Biochemist: The target is a lipoyl-binding domain-containing protein, with this sequence: MAEEVHAEIVASVLEVLVKKGDAIAAGDTIVLLESMKMEIPVLAEVAGTIGDVSVSVGDVIQAGDLIAVIDD

The starting antibody Fv, numbered sequentially along its heavy (HC) and light (LC) chains, is: VH: EVQLVESGAEVKKPGSSVKVSCKASGDTPRFYVDSWVRQAPGQGLEWMGGIIPYLGTTNYAQKFQGRVTITADESTSTAYMELSSLRSEDTAVYYCARFNLSQYSSSGNPPGLDVWGQGTTVTVSS VL: QSALTQPASVSGSLGQSVTISCTGSSSDVGDLDFVSWYQQHPGKAPNLMIYDTTPASGVSNRFSGSKSGNTASLTISGLQAEDEADYYCSSHLNLTKLVFGGGTKLTVL

Predicted starting complex, target first:
């Protein structure tokens, strides 16, 4: 089963800490975002393998935008 | 629409603590900031601190650092502000207020505290 | 003490316009990226009037905001008796951290 990770707010992407094929545990940081001058980590809620990463450093994203997919 | 209802008025002695609650009802967004703002008699608004419950992140005004604790219980939709070591100058009305982050967008509404509680009067006297 | 400076009072006659200024007074306030305006009647909680420069939902278009450099302004046109209140500017320094101006008492003559 794939788990989609979506943005919860408008933000810019400061760092992308995963790539396709990475193993990930619940609680691991997927990306670091910035919104209104605060850094906001986006955490994996499930363990699995990163199947897709849809954002790049410097992107401005909106609530609902896809960030990543976690397989398994 | 969200509504914020605060706990009732309190009379406290110097040196004690007060804990004010702020219960949200209505459509509560997942991502929001709860802020605490006080107003002494005849004075202006003073920001005390805020919390992002989804992240567990808090910030406090320097003036209150070490005396204020802001918490949230999402299971009851209730935020709390506790102020310790009370002094007579802490006599004020204490407001909770909410910034709904789901309405903030790069192309839409900028931030603002769009929902306010009714205020809780705290009187500190011997 | 406030990092945002407002005049203590302003006045205007019924039907006229008034402008209330809000100026950042320290580098910590920055360039007023996230300003908002609140109206407060005696004994009541503040009420959000302006997101940055745009009236909040349900707020008359007689209320407008503007900003230039380190100064934000609230303009109230067509003054009415019920506009008599205290007005506060605020700036969000980040998602949780904000500061209020000292407040301006508006008197309608």
């Amino acid at each position: 089963m794939a788990e989609e990770v979506h943005a919860e707010i408008v933000a810019s992407v400061l760092e992308v800490l995963v790539k396709k094929g990475d193993a990930i545990a619940a609680g691991d940081t997927i990306v670091l975002l910035e919104s209104m001058k605060m850094e906001i980590p986006v955490l994996a809620e499930v363990a699995g393998t990163i199947g897709d990463v849809s954002v790049s450093v410097g992107d401005v994203i909106q609530a609902g935008d896809l960030i990543a997919v976690i397989d398994d | 629409e969200v509504q914020l209802v605060e706990s009732g008025a309190e009379v406290k002695k110097p040196g004690s603590s007060v804990k004010v609650s702020c219960k949200a009802s209505g459509d509560t967004p997942r991502f929001y900031v709860d802020s605490w703002v006080r107003q002494a008699p005849g004075q202006g608004l003073e920001w005390m601190g805020g919390i992002i419950p989804y992240l567990g992140t808090t910030n406090y005004a320097q003036k209150f650092q070490g005396r204020v604790t802001i918490t949230a219980d999402e299971s009851t939709s209730t935020a709390y502000m506790e102020l310790s070591s009370l002094r007579s100058e802490d006599t004020a009305v204490y407001y909770c207020a909410r910034f709904n982050l789901s309405q903030y967008s790069s192309s839409g509404n900028p931030p603002g505290l769009d929902v306010w509680g009714q205020g809780t009067t705290v009187t500190v006297s011997s | 003490q406030s990092a945002l400076t407002q005049p203590a009072s302003v006045s205007g006659s019924l039907g006229q316009s008034v402008t209330i200024s809000c100026t950042g007074s320290s580098s910590d306030v920055g360039d007023l990226d996230f300003v908002s305006w609140y109206q407060q009647h005696p004994g009541k909680a503040p009420n959000l009037m302006i997101y940055d420069t745009t009236p909040a939902s349900g707020v008359s278009n007689r209320f407008s905001g503007s900003k230039s450099g380190n100064t934000a302004s609230l303009t109230i046109s067509g003054l009415q008796a019920e506009d008599e209140a205290d007005y506060y500017c605020s700036s969000h320094l980040n998602l949780t951290k904000l500061v209020f101006g000292g407040g301006t008492k508006l008197t309608v003559l």

Structural biologist: Every structure and outcome here is predicted, and none rests on a binding measurement.

Biochemist: The first trial is LC L95->W. What does that leucine touch, and what happens?

Structural biologist: From CDR-L3 it contacts target S35, M36, M38 and I40, with a backbone hydrogen bond to M36. The modelled interface deteriorates. The variant has no reliable pose, so crowding by tryptophan is only a guess.

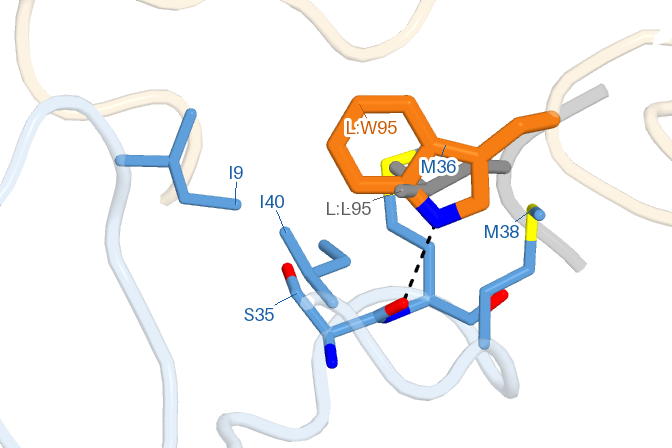
LC L95->W, with the old side chain gray, the new one orange, and target I9, S35, M36, M38 and I40 blue. Throughout, dashed lines are the polar contacts of just the one model drawn; some don't hold up in repeat predictions, and the text doesn't count them.

Biochemist: What about LC L95->M, among those same neighbours?

Structural biologist: The predicted effect is neutral, so the starting design remains the incumbent, our best so far. Methionine keeps all the leucine's contacts, probably because it is similarly sized and hydrophobic.

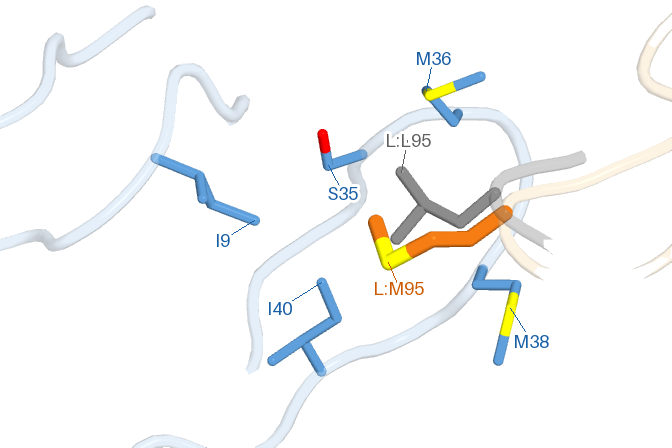
LC L95->M beside target S35, M36, M38 and I40.

Biochemist: And HC L101->Y, in CDR-H3?

Structural biologist: That leucine rests against target I9. The mutation is expected to hurt. Tyrosine may be too bulky or polar there, but its placement is uncertain.

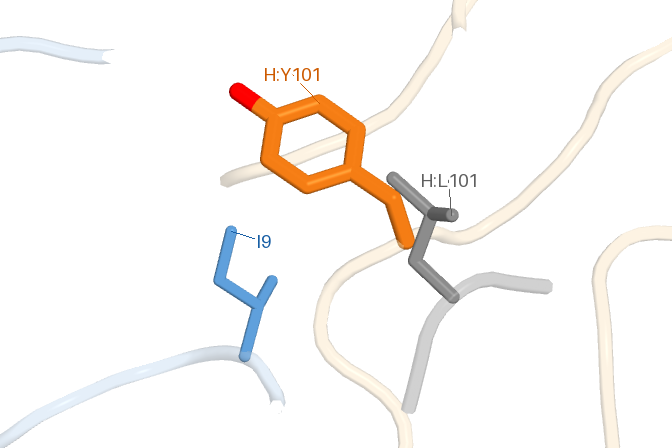
HC L101->Y beside target I9.

Biochemist: How does HC Y104->T fare with LC L95->K?

Structural biologist: The CDR-H3 tyrosine contacts target V10, and the leucine sits against target M36 and its neighbours. The modelled interface deteriorates sharply, with no dependable pose. Burying lysine's charge could be costly, as could losing the ring.

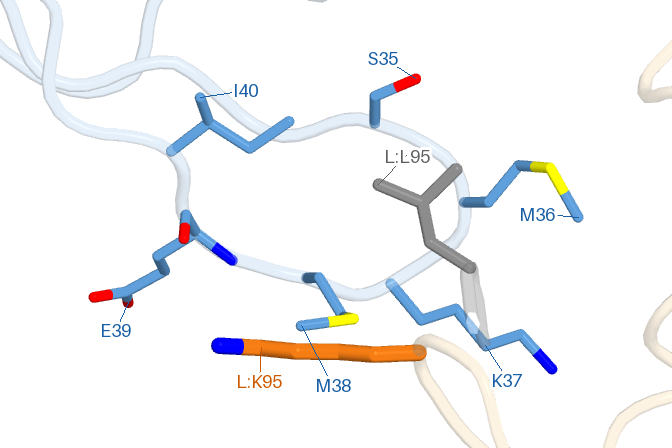
LC L95->K, overlaid on the earlier design's pose, with target S35 through I40.

Biochemist: What does HC F31->I do?

Structural biologist: The CDR-H1 phenylalanine lies against target E8 and I9. The modelled interface improves, making this the incumbent. Isoleucine keeps only I9, but HC Y54 now contacts target I40 and hydrogen-bonds to the target P41 backbone, while HC P110 reaches target M36. A smaller side chain may let nearby loops settle closer.

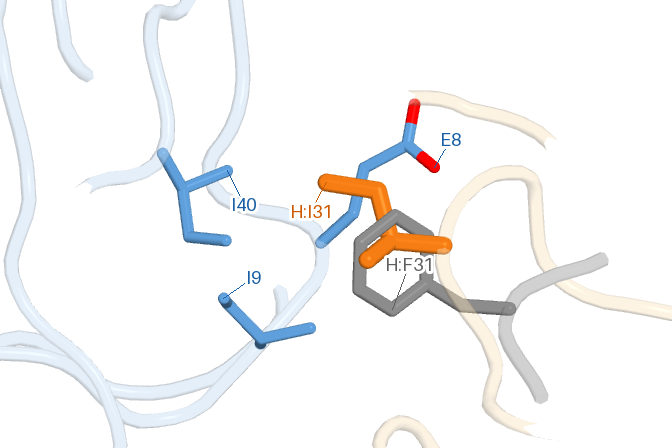
HC F31->I with target E8, I9 and I40.

Biochemist: Next comes HC R30->Y with HC I31->L.

Structural biologist: The arginine forms salt bridges with target E8 and E45, and the isoleucine touches target I9. The predicted effect is negative. The new contacts are uncertain; removing a positive charge beside two glutamates is a plausible cause, though leucine may contribute.

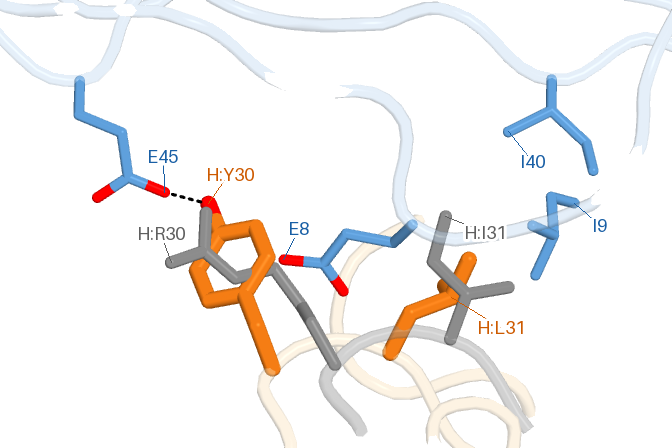
HC R30->Y and HC I31->L with target E8, I9, I40 and E45.

Biochemist: What about HC F99->L, HC S102->A and LC D33->E together?

Structural biologist: In CDR-H3, F99 contacts target M36, and S102 grazes target E8 and A63. In CDR-L1, D33 forms a salt bridge with target K37. The modelled interface improves greatly, and all three join the incumbent. Leucine has no persistent contact, alanine also brushes target I9, and glutamate keeps the bridge. HC L101 now shares a backbone hydrogen bond with target V10, and HC Y104 and S105 engage target Q62. CDR-H3 may sit better, but no single mutation can take the credit.

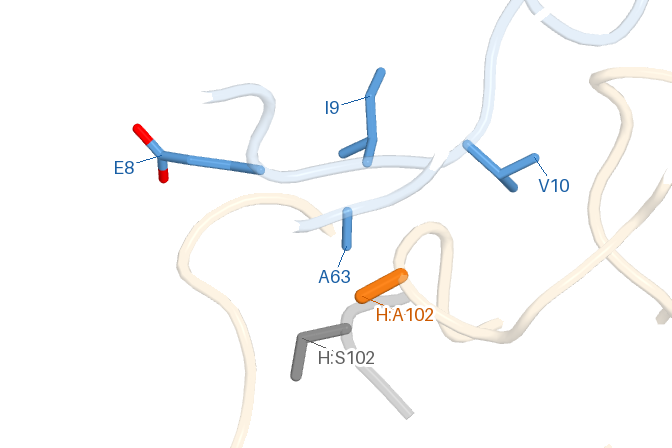
HC S102->A with target E8, I9, V10 and A63.

Biochemist: And LC N94->P?

Structural biologist: This CDR-L3 asparagine leans on target M38. The predicted effect is strongly negative. No trustworthy pose emerges, though proline might distort the backbone that LC L95 presents to target M36.

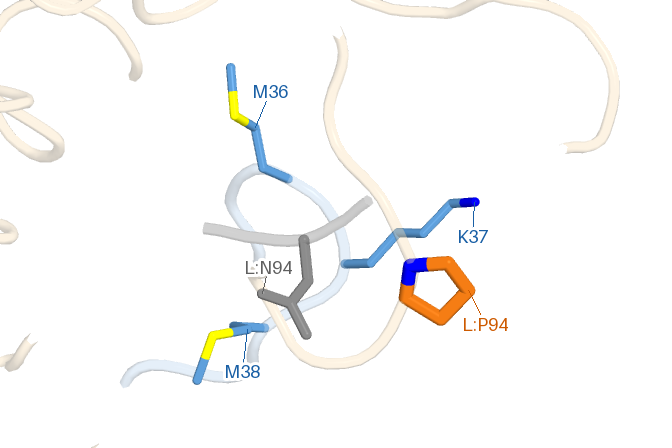
LC N94->P, overlaid on the earlier design's pose, with target M36, K37 and M38.

Biochemist: What happens with HC I31->M and LC N94->M?

Structural biologist: The existing residues touch target I9 and M38, respectively. This pair is expected to hurt badly. Both contacts survive and HC M31 adds target E8, but HC Y54 loses target I40 and its hydrogen bond to P41. Perhaps a longer side chain displaces CDR-H2.

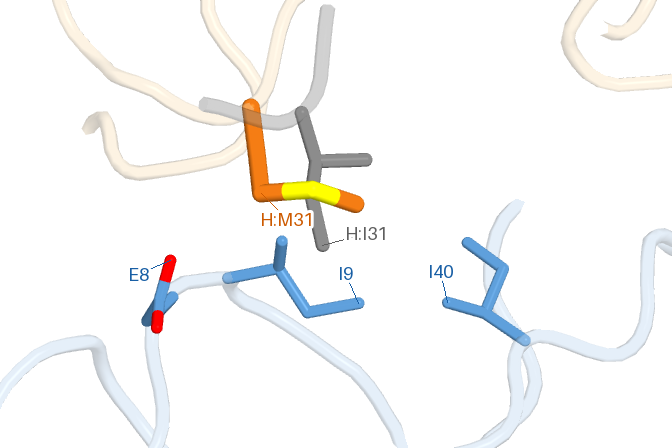
HC I31->M with target E8, I9 and I40.

Biochemist: How about HC L101->I with LC N94->I?

Structural biologist: The leucine meets target I9 and hydrogen-bonds to V10, while the asparagine meets target M38. The modelled interface deteriorates markedly. Those interactions persist, and LC T96 even gains target M38, so the contacts don't explain the result.

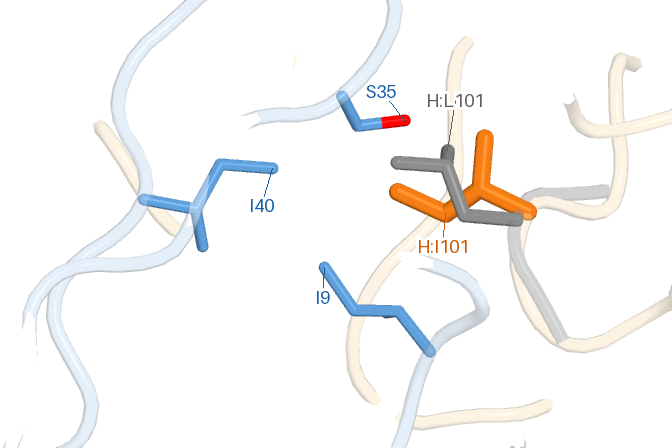
HC L101->I with target I9, S35 and I40.

Biochemist: And HC L101->F with HC Y104->T?

Structural biologist: The leucine again holds target I9 and V10, and the tyrosine lies against target Q62. A strongly negative effect is predicted. The replacements retain those partners, and phenylalanine adds target I40. The cause is unclear from the contacts, but touching more residues evidently guarantees nothing.

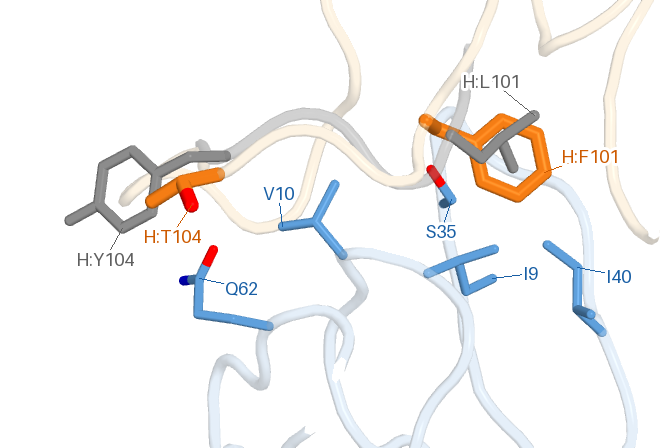
HC L101->F and HC Y104->T with target I9, V10, I40 and Q62.

Biochemist: What comes of HC Y54->T with HC N109->G?

Structural biologist: The CDR-H2 tyrosine engages target I40 and the P41 backbone; the CDR-H3 asparagine skims target V10 and M36. The modelled interface deteriorates severely. Neither replacement holds a contact, HC I52 loses target M38, and HC Y104 and S105 release target Q62. Threonine probably lacks tyrosine's reach, and glycine may loosen its loop.

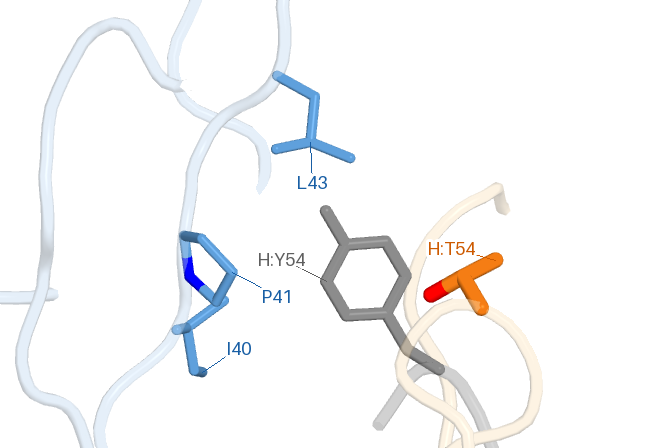
HC Y54->T with target I40, P41 and L43.

Biochemist: The next trial combines HC I52->L, HC L101->F and HC S105->T.

Structural biologist: The CDR-H2 isoleucine contacts target M38, and the leucine target I9 and V10. The serine touches target V10 and makes a backbone hydrogen bond with Q62. Together the mutations are expected to hurt. Phenylalanine preserves its position's contacts, but the other two only graze target M38 and Q62. That looser fit may outweigh new contacts, such as HC L55 with target P41.

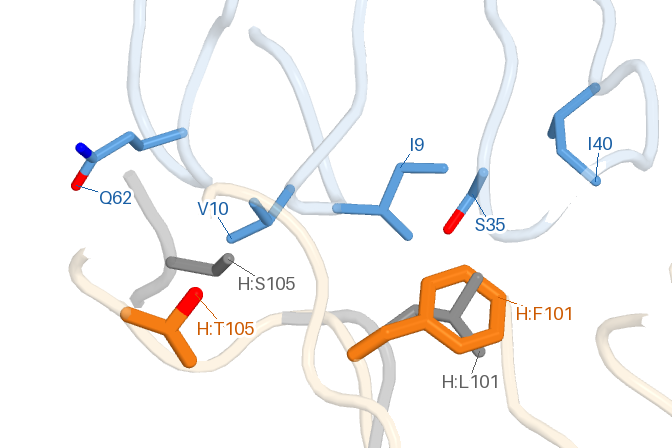
HC L101->F and HC S105->T with target I9, V10, I40 and Q62.

Biochemist: What about HC L99->F and HC A102->S, restoring the original residues?

Structural biologist: The leucine has no regular partner, and the alanine lightly touches target E8, I9 and A63. The predicted effect is large and negative. Phenylalanine regains target M36, but serine makes no lasting contact, and CDR-H3 loses its hydrogen bond to target V10 and its hold on Q62. Since LC E33 stays, the HC pair appears important for seating the loop, although their separate roles remain unresolved.

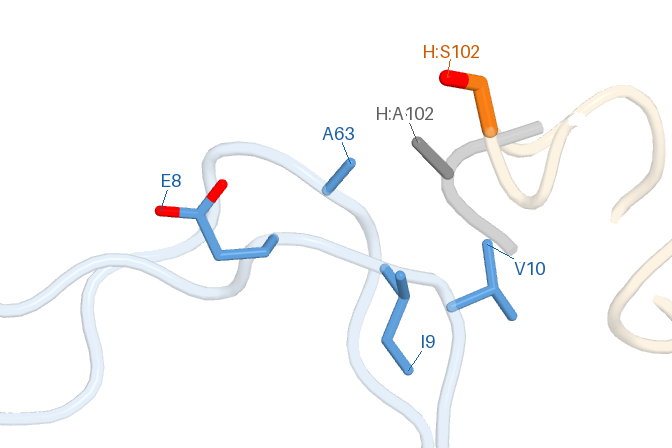
HC A102->S with target E8, I9, V10 and A63.

Biochemist: How does HC G108->E fare?

Structural biologist: This CDR-H3 glycine sits just within reach of target V10, A11, S12 and V60. The modelled interface deteriorates. Glutamate presses against V60, and its charge probably suits that hydrophobic neighbour poorly.

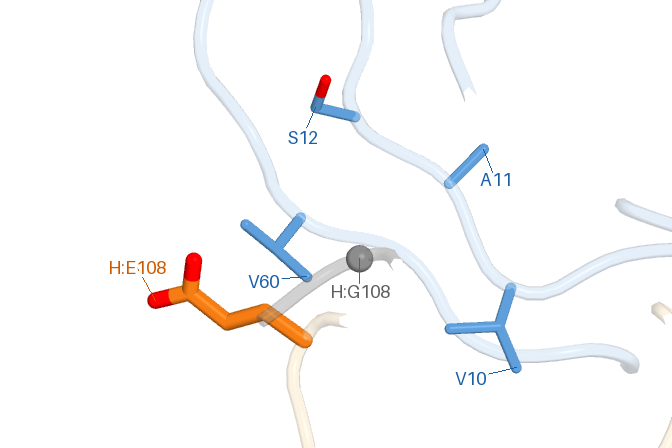
HC G108->E with target V10, A11, S12 and V60.

Biochemist: And HC S106->P with HC P110->T?

Structural biologist: Both are in CDR-H3, where the serine brushes target V60 and Q62 and the proline contacts target M36. The predicted effect is positive, and both enter the incumbent. HC P106 keeps the light contacts, HC T110 meets target V10, HC P111 takes over target M36, and HC Y54 adds packing against target P41. Relocating a proline may favor a better-fitting loop shape.

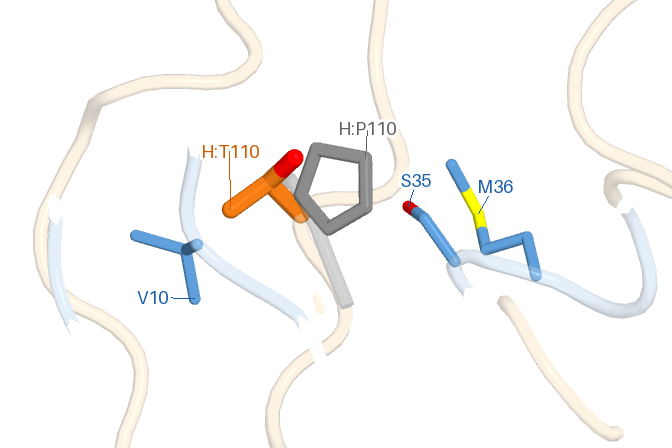
HC P110->T with target V10, S35 and M36.

Biochemist: What about HC L55->E with HC Q103->L?

Structural biologist: The CDR-H2 leucine rests on target I40, and the CDR-H3 glutamine grazes target V10. These are expected to hurt considerably. Glutamate contacts target I40 and P41, while the new leucine remains peripheral. HC Y54 loses its packing against target P41, and HC T110 loses target V10. Charge on a hydrophobic patch is a likely cause, though it isn't isolated.

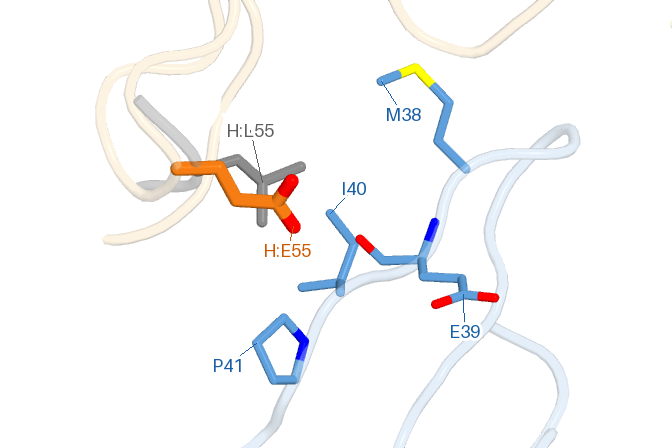
HC L55->E with target M38, E39, I40 and P41.

Biochemist: Which design is best overall?

Structural biologist: The one carrying HC F31->I, F99->L, S102->A, S106->P and P110->T, plus LC D33->E. Its interface is confidently modelled and greatly improved over the start. Its sequence is: VH: EVQLVESGAEVKKPGSSVKVSCKASGDTPRIYVDSWVRQAPGQGLEWMGGIIPYLGTTNYAQKFQGRVTITADESTSTAYMELSSLRSEDTAVYYCARLNLAQYSPSGNTPGLDVWGQGTTVTVSS VL: QSALTQPASVSGSLGQSVTISCTGSSSDVGDLEFVSWYQQHPGKAPNLMIYDTTPASGVSNRFSGSKSGNTASLTISGLQAEDEADYYCSSHLNLTKLVFGGGTKLTVL

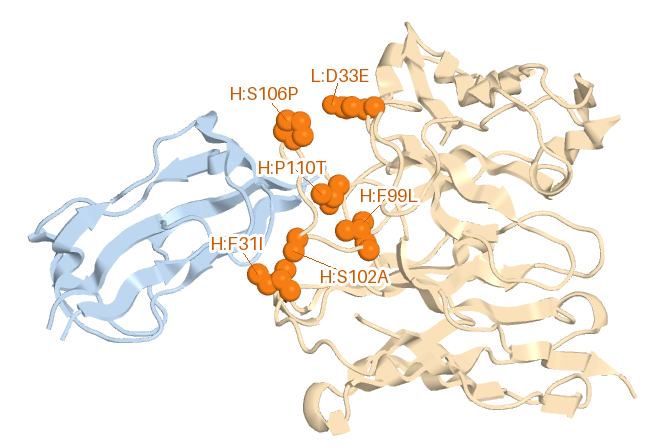
The final complex, with the target pale blue, the binder pale orange, and side chains that differ from the start as orange spheres.

Biochemist: So what does this target want from a binder?

Structural biologist: The predictions favor closely fitted, largely hydrophobic coverage of target I9, V10, M36, M38 and I40. That means isoleucine at HC 31 and leucine at HC 101 against target I9, HC I52 against target M38, and HC Y54 and L55 against target I40, with the tyrosine hydrogen-bonding to the target P41 backbone. LC 95 accepts leucine or methionine, beside a small polar asparagine at LC 94.

Charges are favored where they have partners: HC R30 with target E8 and E45, and an acidic LC 33 with target K37. CDR-H3 does best with the pairs L99 and A102, and P106 and T110, while keeping its hydrogen bonds to target V10 and Q62.

The predictions argue against large rings at LC 95 or HC 101, proline at LC 94, a short side chain at HC 54, and charges against hydrophobic surface, although several of those warnings rest on combined mutations. Above all, they favor side chains that preserve their neighbours' fit, since an added contact can come with a poorer interface.